Client: The target is a probable nicotinate-nucleotide adenylyltransferase from Alicyclobacillaceae: MKTVVLFGGTFDPPHIGHLMMAQLAYEQTECEAVWVMPAPSPPHKEGLLVSPYRVRRDMTAQLIAGSQGLVLCEVEAEREALSFTVDTVRILQEQHPDTEFRFLMGSDSLHDLPTWHGSNELTKRIDFMVAARAEAPFEETYARVKEVLPDLRAHLLRMPMLDVSSTFIRERLEQGKPLCGLVPDMVLETWNRYAGS

The starting minibinder is: MEKEMTAVIRKLSDKKRGYKPYLIPFRVKDPDGKIRYFFLQVKFPDDSSEEEIDYFLELLIEALAKLLGASSARIIFK

Folding the sequences together gives this model.
């Protein structure tokens, strides 16, 4: 039985924090691969723009280039009807019957999981890995969510907190400030070509 | 032709925060001689072992060097 970790996100832009999260999951689960999945239609608030899928896909590929075990996955974009993670997981399990999938997420996503479409079914299908800095806050959130989603199986992926976020990066890019080391130069070039024109 | 990275790992004062903070200033020297300066703060749980911290910091520095396209990385522990 092969193990694959699914890592979904907006990645607008992707950064060192995303890379470290995926790399730690790869190292600690001894999985075959981490499939990094940019969302084709991520949620957004009124008045906020999200870069087109193709731009975010290219930046994600650039982030993980050369990292052993990290693989770009476009399954959600290839099927325009895949708006919900439960549907993605169902289809992947059908296509890969010899593969055990696990779902990697951050603490904020765990907190919001009960609001996801089909969250009850999703938690029956797949184990979750939750990147969090500290065990006590993780256990508190896990216990609270499990009251609503009793089939939830979530495991802590211990990760220190890095002071980086896509919001921070977008704000610095809009102000013309340097970002060397938080994203690859190729990602920065792709972002500047598209978003800053 | 090739970028050089220097990273300094600094353990910061920790006991009143509930975590072990580290500051990692790093600089990249481009082939044309230009130097770019950055830093990253990393906050470890209080119960992190020295081995766990070293493992993560080494992984992080390797990732930064790859992201920057650096052929070499010098690490200085403080």
């Amino acid at each position: 039985m092969k193990t694959v970790v699914l890592f979904g996100g907006t990645f607008d832009p992707p950064h060192i924090g995303h890379l470290m999260m995926a790399q730690l999951a790869y190292e600690q689960t001894e999985c075959e691969a981490v499939w990094v999945m940019p969302a084709p239609s991520p949620p957004h608030k009124e008045g906020l723009l999200v870069s087109p899928y193709r731009v975010r896909r290219d930046m994600t590929a650039q982030l993980i280039a050369g990292s052993q075990g990290l693989v770009l996955c476009e399954v959600e974009a290839e099927r325009e009807a895949l708006s919900f993670t439960v549907d993605t997981v169902r289809i992947l399990q059908e296509q890969h019957p010899d593969t055990e999938f696990r779902f990697l997420m951050g603490s904020d996503s765990l907190h919001d999981l009960p609001t996801w479409h089909g969250s009850n079914e999703l938690t029956k299908r797949i184990d979750f890995m939750v990147a969090a800095r500290a065990e006590a806050p993780f256990e508190e959130t896990y216990a609270r969510v499990k009251e609503v989603l009793p089939d939830l199986r979530a495991h802590l992926l211990r990760m220190p907190m890095l002071d980086v976020s896509s919001t921070f990066i977008r704000e610095r890019l809009e102000q013309g400030k340097p970002l060397c080391g938080l994203v690859p130069d190729m990602v920065l070039e792709t972002w500047n070509r598209y978003a800053g024109s | 032709m090739e970028k050089e990275m220097t990273a300094v790992i600094r353990k910061l004062s920790d006991k009143k925060r509930g975590y072990k903070p580290y500051l990692i200033p790093f600089r990249v020297k481009d082939p044309d001689g230009k130097i770019r300066y950055f830093f990253l703060q990393v906050k470890f749980p209080d119960d992190s072992s020295e081995e766990e911290i070293d493992y993560f910091l080494e992984l992080l520095i390797e990732a930064l060097a790859k992201l920057l396209g650096a052929s070499s990385a010098r690490i200085i522990f403080k």

Where do they meet?

Consultant: The binder's third strand pairs with the target's strand at M161 to D163. Its helix lies against target I16, M20 and L24, a hydrophobic patch edged by Q23 and E27. Target loops R158 to P160 and C180 to P184 flank the site. Every structure and outcome here comes from a model, so treat them as plausible but untested predictions.

Client: What happens with F to G at position 38, L to I at position 60 and L to Y at position 68?

Consultant: That candidate ranks worse. Binder strand residue F38 rests on target L179 and C180, contacts that glycine gives up. In the helix, I60 keeps target M20 but loses I16, while Y68 trades packing on target C180 for a hydrogen bond to the G181 backbone. Lost hydrophobic contact probably costs more than that bond repays, though no single substitution can be blamed.

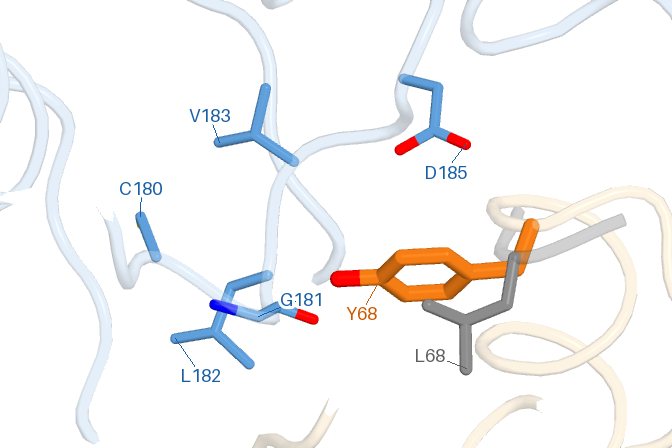
L to Y at position 68 near target C180 to V183, with the old side chain gray, the new one orange and target residues blue. The close-ups each come from a single predicted structure, whose polar contacts are dashed; the text follows the consensus of the predictions, so the two can differ.

Client: And S to F at position 48?

Consultant: Predicted affinity rises. This binder loop serine hydrogen-bonds to target R158, whereas phenylalanine lies against R158, M159 and P160. The ring likely gains more by covering that stretch than an exposed hydrogen bond provides. This becomes the parent sequence, the design that new candidates are built on and compared with.

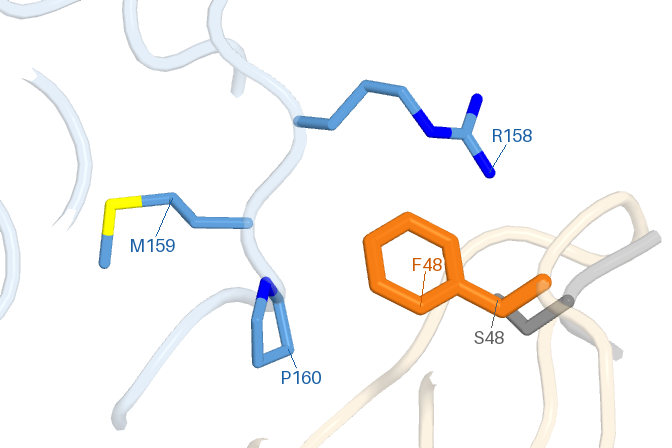
S to F at position 48 beside target R158, M159 and P160.

Client: How about K to Y at position 43?

Consultant: The calculation disfavors it. Both residues make the binder strand's backbone hydrogen bond to target M161. Tyrosine adds packing on M161 but forfeits lysine's salt bridge with target E135, which suggests that charge is more useful here. The parent stays.

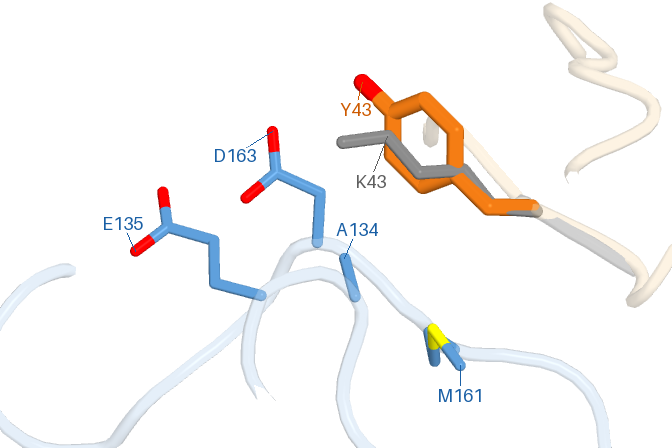
K to Y at position 43 near target E135, M161 and D163.

Client: What about Q to P at position 41?

Consultant: It is inferior by the score and is dropped. Binder Q41 pairs with target D163, backbone to backbone, and proline loses that bond. Having no amide hydrogen and a restricted backbone, proline probably disrupts the strand pairing.

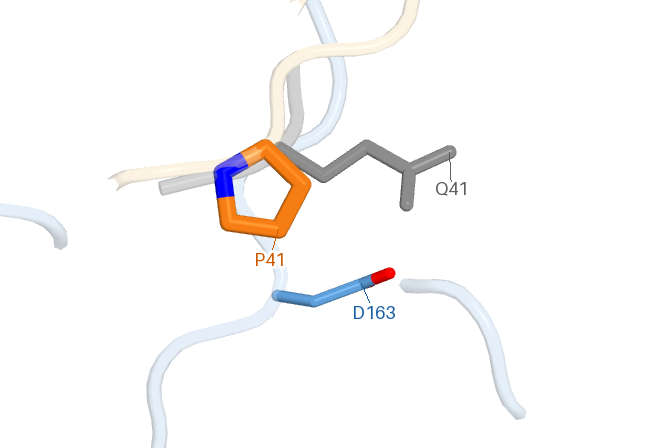
Q to P at position 41 opposite target D163.

Client: And L to F at position 67?

Consultant: The ranking is about level. In the binder's helix, L67 touches target I16, L19, L63 and P184. Phenylalanine keeps these, reaches G181 to V183 and adds a backbone hydrogen bond with D185, while binder K43 loses its salt bridge to target E135. The extra contacts bring no clear gain, so leucine stays.

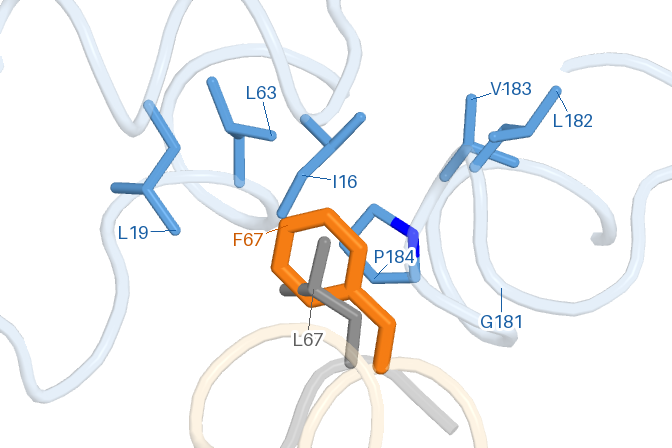
L to F at position 67 among target I16, L19, L63 and G181 to P184.

Client: Suppose we combine E to K at position 51, A to K at position 63 and L to V at position 64?

Consultant: This candidate ranks better, and all three helix substitutions enter the parent sequence. Binder A63 only grazes the target, but lysine stretches along target L19, M20 and Q23 and hydrogen-bonds to Q23 and S67. Its hydrocarbon stem and polar tip seem suited to the rim of a hydrophobic patch. Binder V64 keeps leucine's contact with target I16, and position 51 has no stable partner either way. K63 is a plausible contributor, but its share is not isolated.

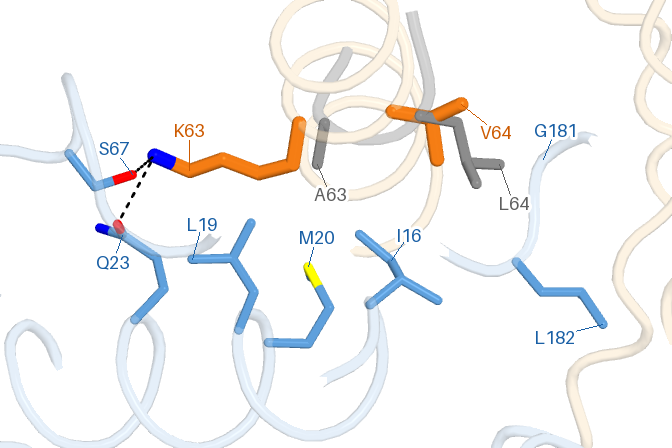
A to K at position 63 and L to V at position 64 near target I16, L19, M20, Q23 and S67.

Client: What does R to Q at position 36 do?

Consultant: Predicted affinity hardly moves, so arginine stays. This binder strand residue exchanges a salt bridge with target D185 for packing on C180. Either the bridge is worth little or the packing compensates.

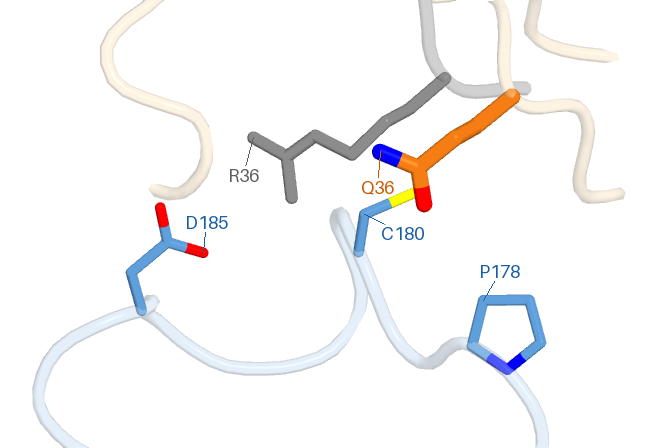
R to Q at position 36 near target P178, C180 and D185.

Client: And F to S at position 39, L to Y at position 40 and F to R at position 48?

Consultant: Predicted affinity falls sharply, and the parent stands. Binder R48 loses the ring's contacts with target M159 and P160 and brings a positive charge close to R158. On the binder strand, position 39 has no lasting target contact, while Y40 extends from target L182 to I16 and L162 and hydrogen-bonds to the G181 backbone. The backbone bond from binder Q41 to target D163 also disappears. Repulsion, lost packing and disturbed pairing could all contribute.

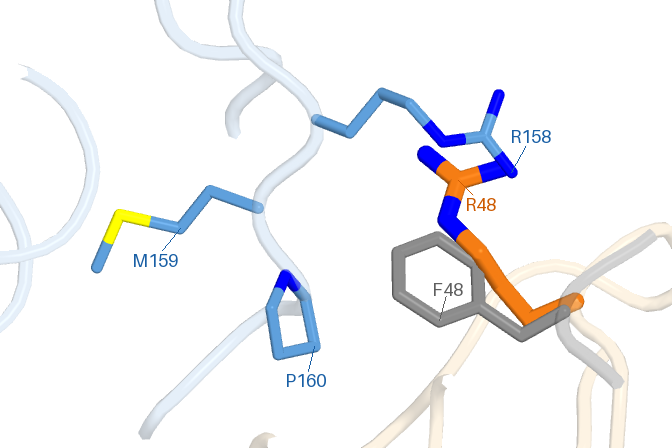
F to R at position 48 beside target R158, M159 and P160.

Client: How does Q to G at position 41 fare?

Consultant: It ranks about the same and is not kept. Glycine preserves the backbone bond to target D163 that proline loses, so the backbone appears to matter more here than the side chain.

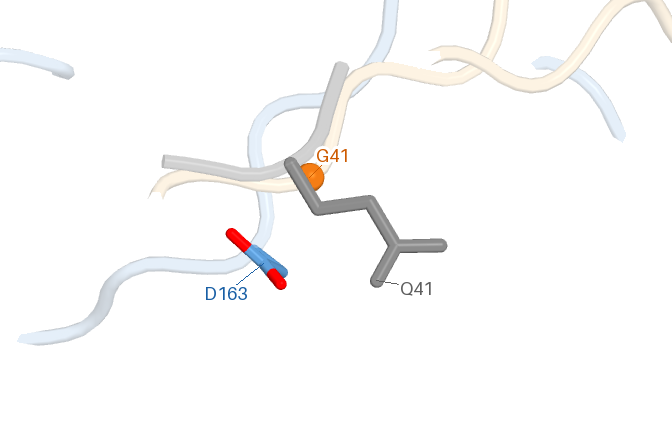
Q to G at position 41 opposite target D163.

Client: And K to R at position 3?

Consultant: The calculation has no real preference. Either positive residue in this binder loop forms a salt bridge with target D185, so they look interchangeable. Lysine remains.

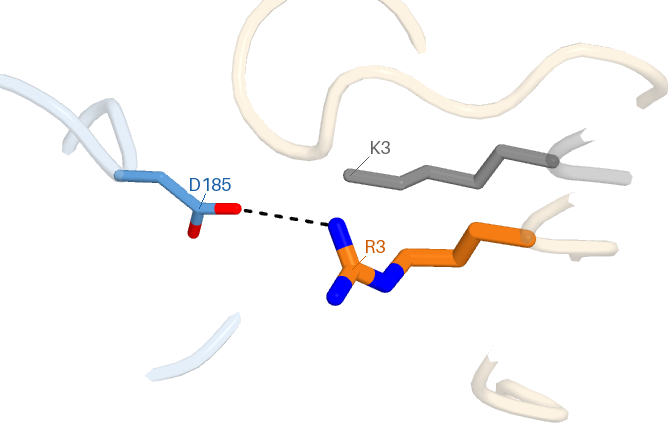
K to R at position 3 near target D185.

Client: What about Y to F at position 37?

Consultant: The score is essentially unchanged, and so is the parent. Both rings on the binder strand only brush target C180, so the hydroxyl seems to add little.

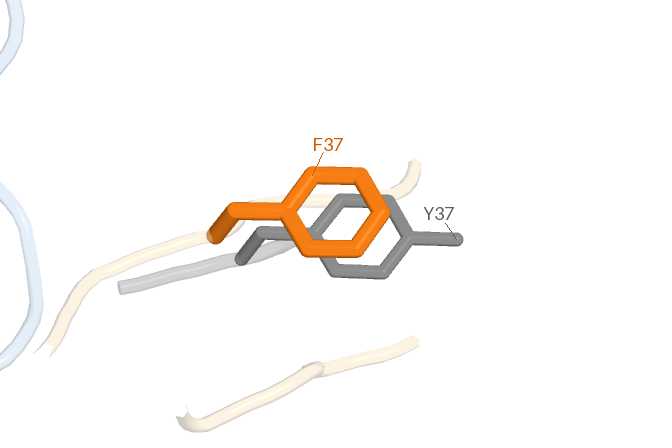
Y to F at position 37, with no target residue near enough to draw.

Client: Consider F to M at position 38, F to Q at position 48 and K to Y at position 63.

Consultant: That candidate is strongly disfavored and is set aside. Binder Q48 scarcely reaches target R158 and leaves M159 and P160. Binder Y63 packs on target I16, L19 and Q23 but lacks lysine's hydrogen bonds. Binder M38 keeps target C180 and swaps G181 for F168, R172 and L182. The salt bridge from binder D47 to target R158 goes too, as does the hydrogen bond from binder Y55 to target E27. The result fits a need for hydrophobic packing at 48, without proving it.

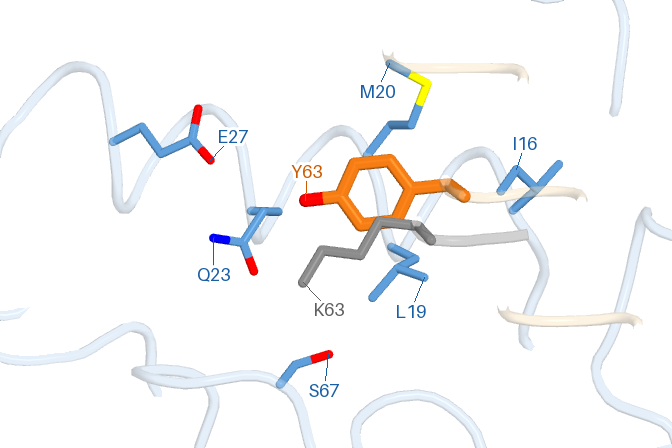
K to Y at position 63 near target I16, L19, M20, Q23, E27 and S67.

Client: And F to A at position 44?

Consultant: It ranks roughly even with the parent, which stays. Alanine still touches target P160 from the binder strand, so the large ring seems dispensable here.

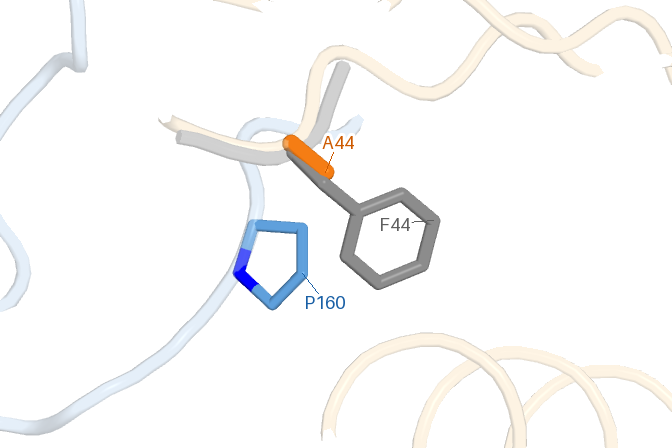
F to A at position 44 beside target P160.

Client: What of Y to N at position 19, F to R at position 48 and L to K at position 67?

Consultant: It is far inferior by the score and is discarded. The model cannot place this binder reliably, so its contacts are unknown. In the parent, loop residue Y19 only skims target E135, whereas F48 and L67 are well packed. Arginine near target R158 and lysine among target I16, L19, L63 and P184 are both plausible liabilities.

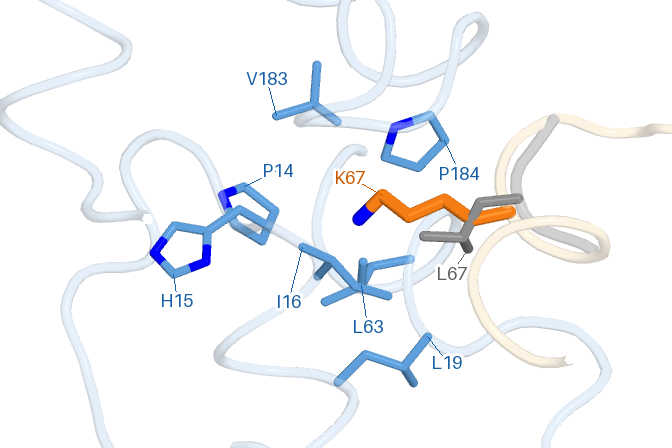
L to K at position 67, overlaid on the parent's pose, near target I16, L19, L63 and P184.

Client: How does L to F at position 67 do on the present parent?

Consultant: Here the calculation favors it, and it joins the parent sequence. Binder F67 retains leucine's contacts and adds target L182, V183 and the backbone bond with D185. The binder now carries K51, K63 and V64, and the smaller valine nearby might accommodate the ring. The contacts resemble those of the earlier, neutral candidate, however, and do not explain the difference.

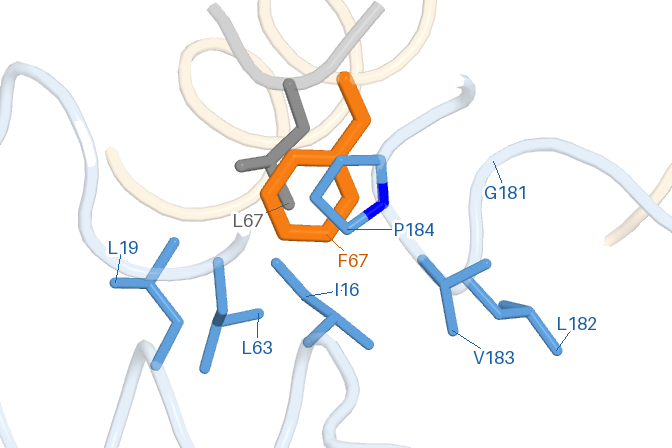
L to F at position 67 surrounded by target I16, L19, L63 and G181 to P184.

Client: And Y to F at position 19?

Consultant: Predicted affinity holds about steady, so tyrosine stays. This binder loop residue goes from grazing target A134 to resting on M161, a contact that seems too peripheral to matter.

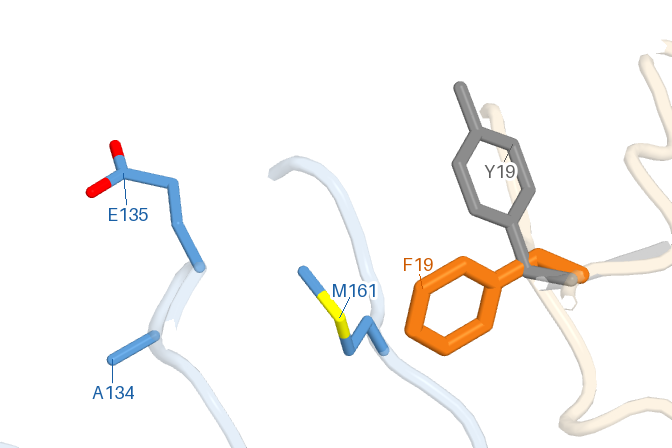
Y to F at position 19 near target A134, E135 and M161.

Client: Which design is best overall?

Consultant: The one carrying F48, K51, K63, V64 and F67. It ranks far better than the start, with a confidently predicted interface.

Its sequence is: MEKEMTAVIRKLSDKKRGYKPYLIPFRVKDPDGKIRYFFLQVKFPDDFSEKEIDYFLELLIEKVAKFLGASSARIIFK

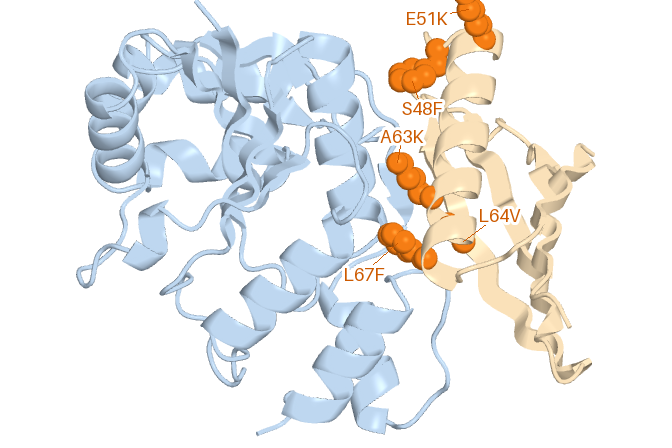
The final complex, with the target pale blue, the binder pale orange and side chains that differ from the start as orange spheres.

Client: So what does this target want from a binder?

Consultant: The predictions favor strand pairing flanked by hydrophobic packing. Binder positions 41 and 43 should keep their backbone bonds to target D163 and M161, with lysine preferred over tyrosine at 43. Binder F48 suits target R158 to P160, with acidic D47 and E52 pairing with R158.

In the modelled helix, binder F56, L59, L60 and V64 cover the patch around target I16 and M20, and F67 bridges to the L182 to P184 loop, though its advantage depends on the surrounding sequence. Binder F38 and L68 cover target C180 and G181. At the rim, binder K63 and Y55 meet target Q23 and E27. Positions 3, 19, 36, 37 and 44 tolerate the substitutions tried.

The predictions argue against proline at 41 and, less directly because they come in combinations, against glycine at 38, arginine or glutamine at 48 and lysine at 67.